# Fitting an antibody to an acidic helix and its neighboring loop

This site on a Bordetella carrier domain-containing protein poses an awkward chemical problem. A glutamate-rich helix lies beside a largely polar loop, with only a few greasy side chains among the charges. A binder has to displace water from those groups and offer something in return.

Target sequence: MKNTSLEEFIESFLTACDFVEDVRVTGQSRFDEMADFDSLAMLGVIIMMEAEYGRPVTADKVFTLGTVGALHAYAQGAA

Starting antibody Fv: VH: QITLKESGPTLVKPTQTLTLTCTVSGFSLKPSIMHWIRQPPGKALEWLGVIYPNGRKYYNAAFMSRLTITKDNSKNQVVLTMNNMDPVDTATYYCAREDAAAGALVYWGQGTLVTVSS VL: DIQMTQSPSSLSASVGDRVTITCKASQDIVRYLAWYQQKPGKAPKLLIYDASSRYTGVPDRFSGSGYGTDFTFTISSLQPEDIATYFCQQTKSSQTTFGQGTKLEIK

Structure prediction before any mutation:
């Protein structure tokens, strides 16, 4: 399981989302408050979670986790 | 212990280029989000720019033609270069580290006063 | 570019008073707003992030609220050590901006 800082995880997340506009993301960023976070961005995140962190997620799991910080904790082995 | 320290000249003549160095310790610079902010005496904080871990930079539009921010991870240094200094650029210059969890500027240097005068 | 308009620009209050400072954004910043305290000759200190979250070690008398464009910072019972200038900052955009500050004095 890949151990990365929140800052490094945010870089991976932004790369996976491939937003058209510059989007500022922090550990407190909520997926349901991110206007640019569409189904293509979600797909990118799901692929990134499996490929880079070995932690498969569904779209429902991502929204249940709620924030980028919670997703990072999940990537690091949290339930 | 996390520390940030701004260093460079305290007096610069009009039209000269200012170079300030922020030296950090107690944390790894490479994954860090680093900002420069200035404050003219008795006036408001003015954000200057940010450099992200991936090397992406954003600058205040009012200063963007004159600013460069670079990062040397091997020296734990962030460098601000500001061209064509004018007396109105007299200010205390701060470097600061963003805390990605809070999304805000948590760690600040103590600042260095730069005076631009003939 | 997101402009932050802070009011009032200065105010005087007595120890024990409730103090309120407002910050208005030129466009929707959701909840991505921070509040800082700055004492003369010192760097700013973070008090509040994400509009309402107190940073570690910040006393309970400091609070924030708001969503969208209108934000409020409150000191519930002013203490002598709270004399400072207070700044808001929008943290929605990578091109972040500060308000012009509010100078708080004790009468």

The structures and binding outcomes here are all computed, with no affinity measurements behind them. Binder residues are labelled heavy or light, and numbering runs sequentially along each chain. Each candidate is built on the current lead, initially the starting Fv, and compared with it.

## 1. Heavy Asn54 to Ala

Heavy Asn54, in CDR-H2, rests against target Glu11. Should alanine bind worse?

Result: No, it is predicted to bind far better and becomes the current lead. Its backbone hydrogen-bonds to target Glu11, and heavy Tyr52 and Pro53 gain helix contacts, though a salt bridge to target Glu7 disappears. The loop probably settles more comfortably against the helix.

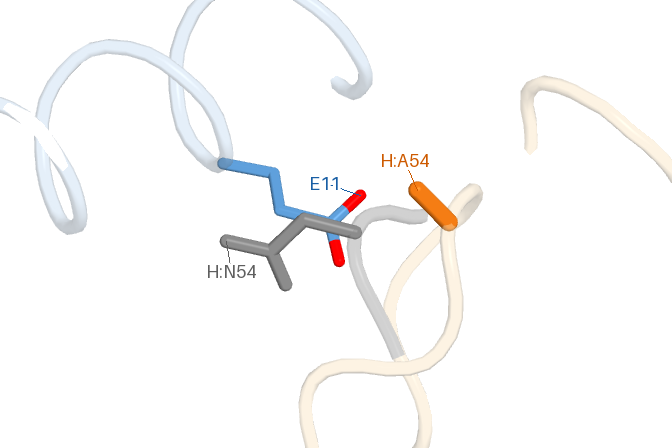
Heavy Asn54 to Ala beside target Glu11, with the old binder overlaid on the new pose (old side chain gray, new orange, target blue). Here and below, any dashes link polar atoms that lie close in one sampled model; the description keeps to bonds found in a majority of the models.

## 2. Heavy Arg56 to Lys

Heavy Arg56, in CDR-H2, lies against target Glu11 and Leu14 and hydrogen-bonds to Thr15. Does predicted binding go down with lysine?

Result: Yes, it drops. Lysine keeps the charge and packing but loses the bond to target Thr15, suggesting that arginine's longer reach matters.

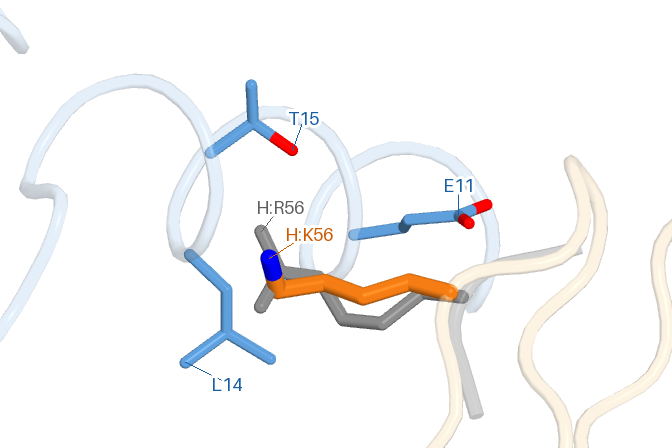
Heavy Arg56 to Lys, with target Glu11, Leu14 and Thr15.

## 3. Heavy Pro31 to Thr and light Val30 to Tyr

Heavy Pro31 (CDR-H1) touches target Glu8 and makes a backbone hydrogen bond to Ser5. Light Val30 (CDR-L1) touches target Glu33. Is the double swap likely to be stickier?

Result: Yes, it is predicted to be stickier, and both swaps carry forward. Each new residue keeps its predecessor's packing partner, while the bond to target Ser5 goes. The contacts don't explain the gain, and neither swap can claim it alone.

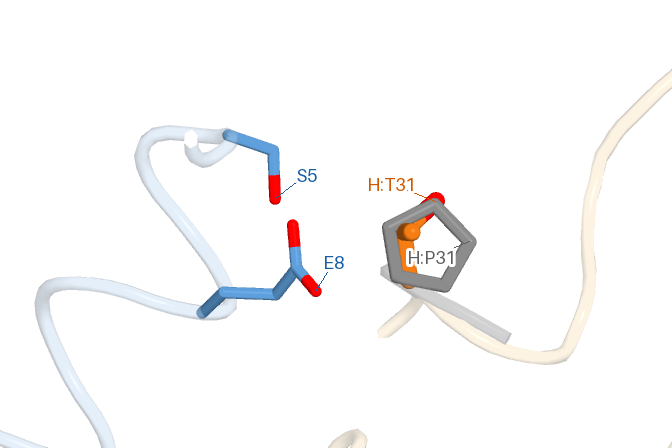
Heavy Pro31 to Thr, with target Ser5 and Glu8.

## 4. Heavy Ala104 to Phe

Heavy Ala104, in CDR-H3, only grazes target Arg24. Should phenylalanine bind worse than the current lead?

Result: Yes, the prediction is worse. The ring finds no lasting target contact, and heavy Ala100 loses its backbone bond to target Glu7. The bulk may disturb the loop.

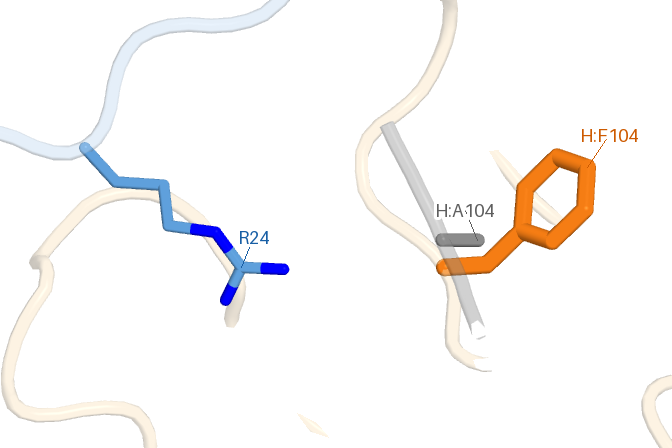
Heavy Ala104 to Phe, with target Arg24.

## 5. Heavy Tyr58 to Met

Heavy Tyr58, in CDR-H2, just brushes target Leu14. Does methionine lower binding?

Result: No, predicted binding rises, making this the current lead. Methionine settles against target Asp22 and Val23, where a flexible nonpolar chain plausibly fits better than a rigid ring.

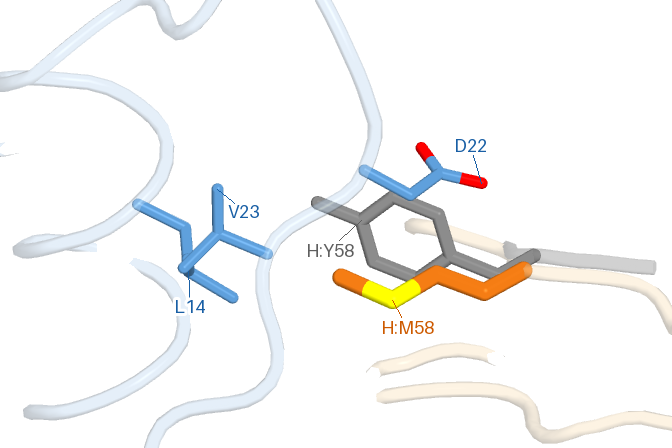
Heavy Tyr58 to Met, with target Leu14, Asp22 and Val23.

## 6. Heavy Pro53 to Tyr and heavy Met58 to His

In CDR-H2, heavy Pro53 nestles among target Glu7, Glu8 and Glu11, while heavy Met58 covers target Asp22 and Val23. Are two aromatic replacements likely to tighten the grip?

Result: No, predicted binding is far weaker. No reliable pose emerges, so contacts cannot apportion the blame.

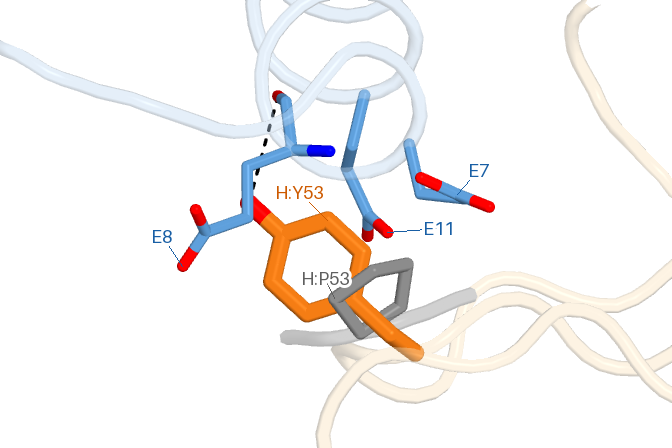
Heavy Pro53 to Tyr, with target Glu7, Glu8 and Glu11.

## 7. Heavy Arg56 to Ile

Heavy Arg56 spans target Glu11, Leu14 and Thr15. Should a branched hydrocarbon bind worse?

Result: Yes, it is expected to. Isoleucine holds on to target Glu11 only, apparently too short to reach the other two.

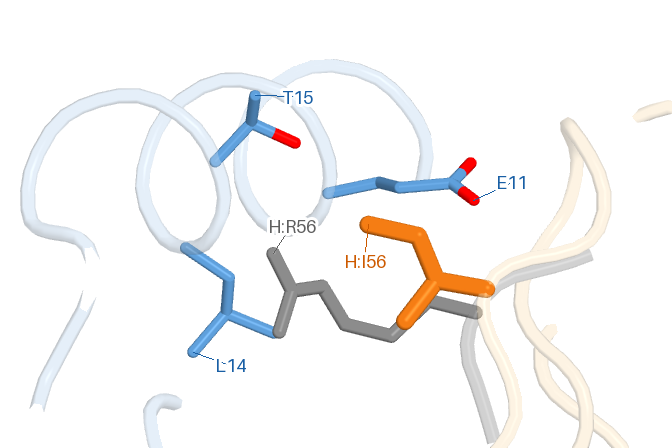
Heavy Arg56 to Ile, with target Glu11, Leu14 and Thr15.

## 8. Heavy Pro53 to Tyr

Heavy Pro53 sits against target Glu7, Glu8 and Glu11. Does binding fall with tyrosine as the only swap?

Result: Yes, predicted binding falls sharply. Tyrosine hydrogen-bonds to target Glu8 but gives up the packing on Glu7 and Glu11, and heavy Gly55 and Ala100 lose backbone bonds to the helix. Compact proline probably allows a closer approach.

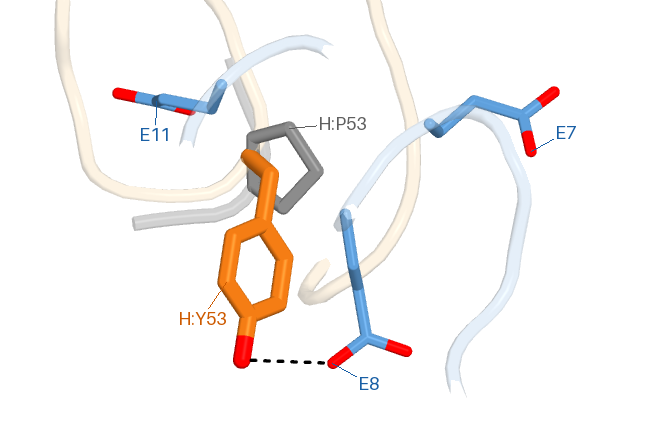
Heavy Pro53 to Tyr as a single swap, with target Glu7, Glu8 and Glu11.

## 9. Heavy Ala54 to Arg

Heavy Ala54 holds target Glu11 through its backbone. Is a positive side chain likely to be stickier?

Result: No, predicted binding is about unchanged, so alanine stays. Arginine keeps the backbone bond, leans on target Glu11 and hydrogen-bonds to Ser12. These additions may only repay the cost of immobilizing a long side chain.

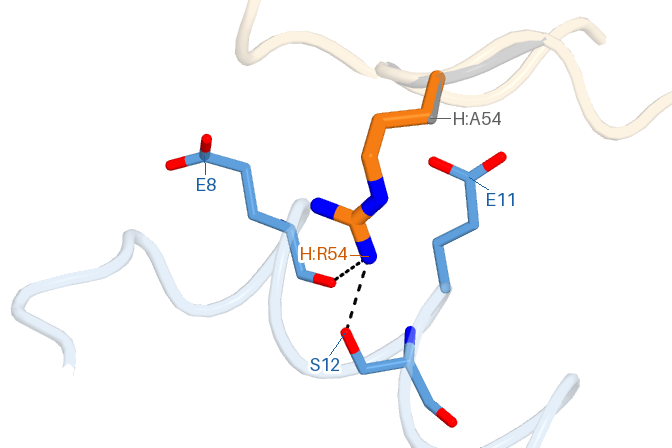
Heavy Ala54 to Arg, with target Glu8, Glu11 and Ser12.

## 10. Heavy Thr31 to Asp and heavy Met58 to Tyr

Heavy Thr31 touches target Glu8, and heavy Met58 meets target Asp22 and Val23. Should this candidate bind worse?

Result: Yes, it is predicted to trail the current lead. Aspartate puts a negative charge beside target Glu8, and tyrosine merely skims target Leu14 and Asp22. Repulsion and lost packing could both contribute, though only the tyrosine has been compared alone.

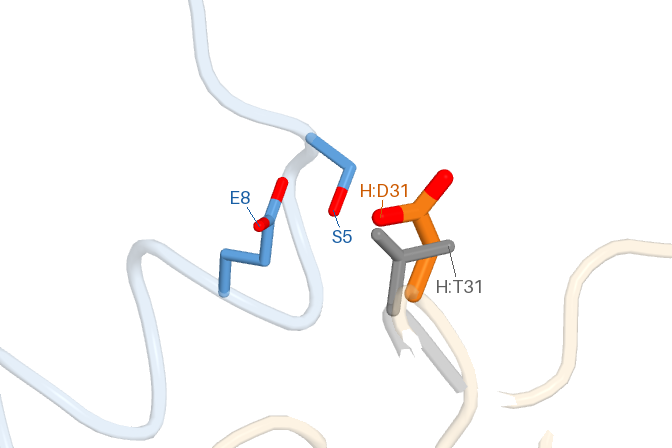
Heavy Thr31 to Asp, with target Ser5 and Glu8.

## 11. Heavy Arg56 to Asn

Heavy Arg56 reaches across target Glu11 to Leu14 and Thr15. Does binding go down with a short amide?

Result: Yes, computed binding drops steeply. Asparagine adds a hydrogen bond to target Glu11 but abandons Leu14 and Thr15, and heavy Met58 slips off target Asp22. The new bond seems a poor substitute for reach.

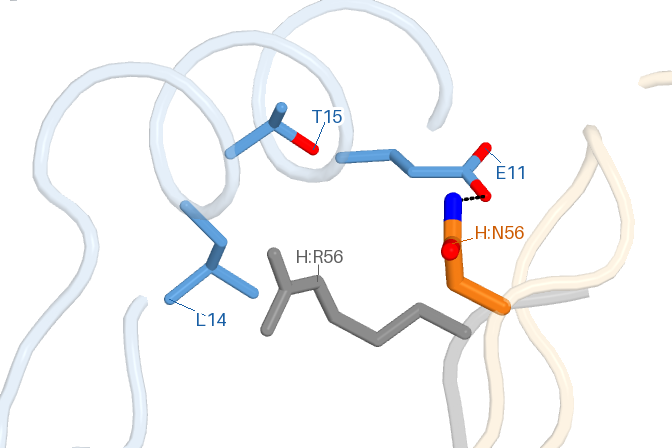
Heavy Arg56 to Asn, with target Glu11, Leu14 and Thr15.

## 12. Light Tyr30 to Met

Light Tyr30 rests on target Glu33. Is methionine likely to hold more tightly?

Result: No, the prediction is about the same, and tyrosine stays. Methionine also rests on target Glu33, so the ring appears dispensable.

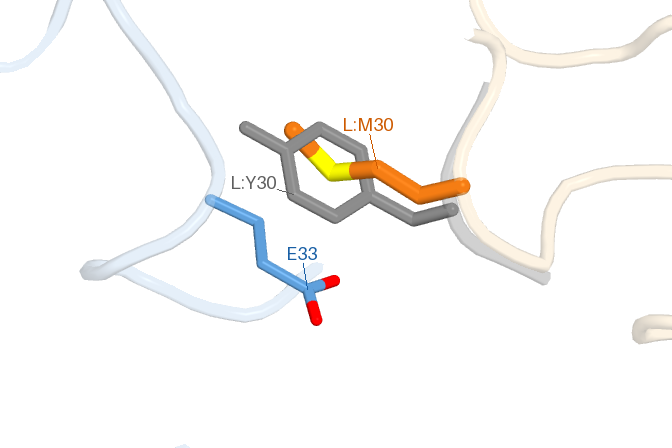
Light Tyr30 to Met, with target Glu33.

## 13. Heavy Tyr52 to Ile and heavy Ala100 to Asn

Heavy Tyr52 (CDR-H2) covers target Glu11 and Leu14. Heavy Ala100 (CDR-H3) tucks against target Leu6 and Glu7, its backbone bonding to Glu7 and Gly27. Should replacing both weaken binding?

Result: Yes, predicted binding is far worse. The pose changes, putting the isoleucine on target Thr64 and the asparagine on target Leu65 and Ala70. Either swap, or both, may spoil the original fit.

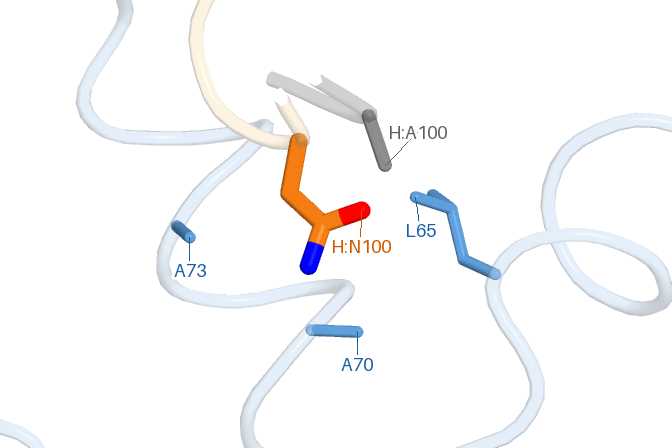
Heavy Ala100 to Asn, with target Leu65, Ala70 and Ala73 and the old binder overlaid on the new pose.

## 14. Light Asp50 to Tyr

Light Asp50, in CDR-L2, touches target Gln28. Does tyrosine reduce binding?

Result: No, predicted binding holds steady, and aspartate stays. Tyrosine keeps that contact, while light Arg31 loses its links to target Gln28, Arg30 and Glu33. This patch seems forgiving.

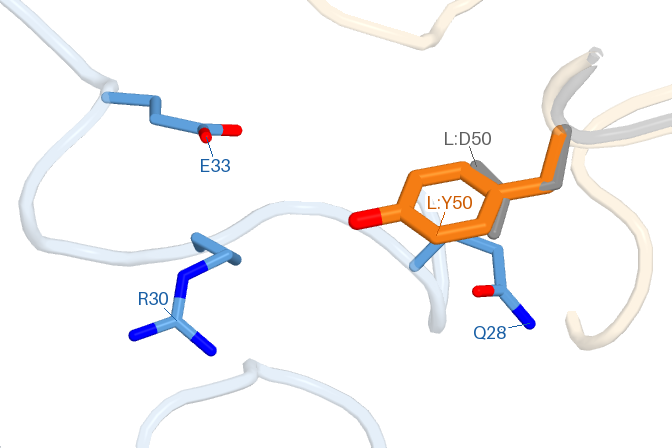
Light Asp50 to Tyr, with target Gln28, Arg30 and Glu33.

## 15. Light Arg31 to His

Light Arg31, in CDR-L1, forms a salt bridge with target Glu33, touches Arg30 and bonds to the Gln28 backbone. Is histidine likely to be stickier?

Result: No, modelled binding is similar, and arginine stays. Histidine hydrogen-bonds to target Arg30 and Glu33, perhaps offsetting the lost salt bridge.

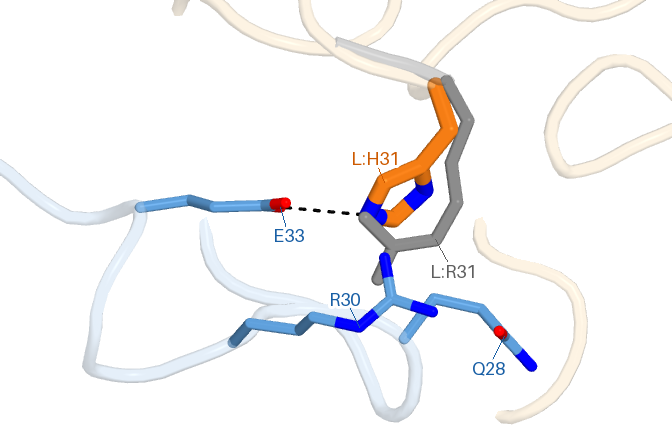
Light Arg31 to His, with target Gln28, Arg30 and Glu33.

## 16. Heavy Met58 to Lys

Heavy Met58 lies over target Asp22 and Val23. Should a positive charge here bind worse?

Result: Yes, it is predicted to bind worse. Lysine forms a salt bridge with target Asp22, but both it and light Ser94 lose contact with target Val23. The charge pair probably cannot repay the lost packing.

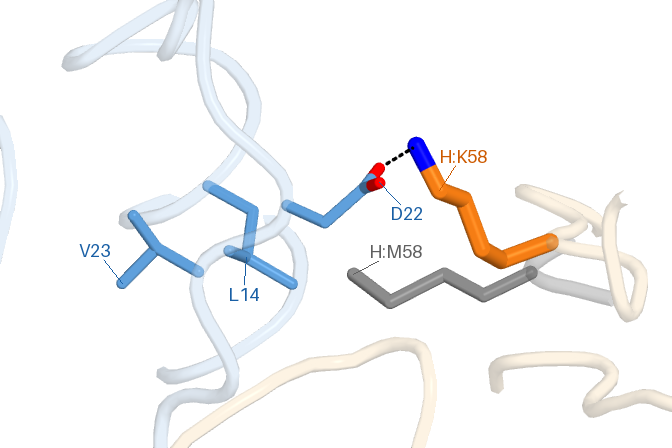
Heavy Met58 to Lys, with target Leu14, Asp22 and Val23.

## 17. Heavy Ala54 to Lys

Heavy Ala54 offers target Glu11 a backbone hydrogen bond. Does binding decline with lysine?

Result: No, it is expected to stay level, and alanine remains. Lysine preserves the bond and lies along target Glu11. With arginine also tolerated, small size is unlikely to explain alanine's advantage over asparagine.

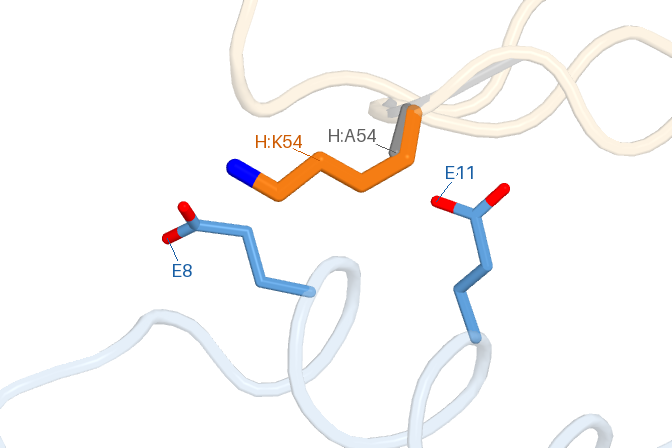
Heavy Ala54 to Lys, with target Glu8 and Glu11.

## 18. Heavy Gly103 to Lys

Heavy Gly103, in CDR-H3, bonds through its backbone to target Arg24. Is lysine likely to make the binder stickier?

Result: No, it is predicted to be far less sticky. There is no trustworthy pose to inspect, but crowding, backbone strain or repulsion from target Arg24 could be responsible.

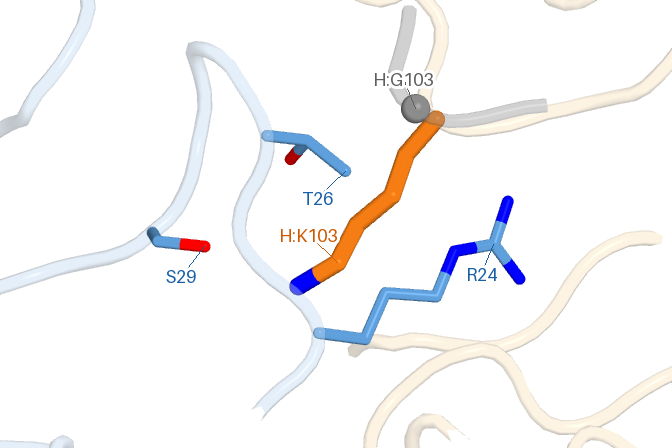
Heavy Gly103 to Lys, with target Arg24, Thr26 and Ser29.

## What this target wants

The best design is candidate 5, predicted to bind far better than the start, with a confidently modelled interface. It carries heavy Pro31 to Thr, Asn54 to Ala and Tyr58 to Met, plus light Val30 to Tyr.

Final sequence: VH: QITLKESGPTLVKPTQTLTLTCTVSGFSLKTSIMHWIRQPPGKALEWLGVIYPAGRKMYNAAFMSRLTITKDNSKNQVVLTMNNMDPVDTATYYCAREDAAAGALVYWGQGTLVTVSS VL: DIQMTQSPSSLSASVGDRVTITCKASQDIYRYLAWYQQKPGKAPKLLIYDASSRYTGVPDRFSGSGYGTDFTFTISSLQPEDIATYFCQQTKSSQTTFGQGTKLEIK

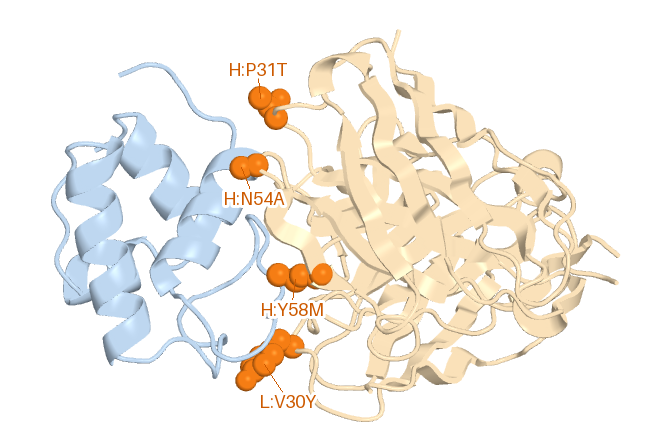
The final complex, with the target pale blue, the binder pale orange and side chains that differ from the start as orange spheres.

Despite the site's acidity, the predictions favor close fit over added positive charge. In CDR-H2, they favor compact proline at heavy 53, arginine at heavy 56 to reach target Leu14 and Thr15, and methionine at heavy 58 over target Asp22 and Val23. Heavy 54 accepts alanine, arginine or lysine, each bonding through its backbone to target Glu11.

In CDR-H3, they favor keeping heavy Gly103 and Ala104 small, while heavy Glu98 pairs with target Arg24. Heavy Tyr52 and Ala100 look worth keeping, though they are only tested together. Light 30, 31 and 50 each tolerate the alternative tried.

The predictions argue against asparagine at heavy 54, bulky rings at heavy 53 or 104, shorter side chains at heavy 56, tyrosine or lysine at heavy 58, lysine at heavy 103 and, less certainly, an acid at heavy 31.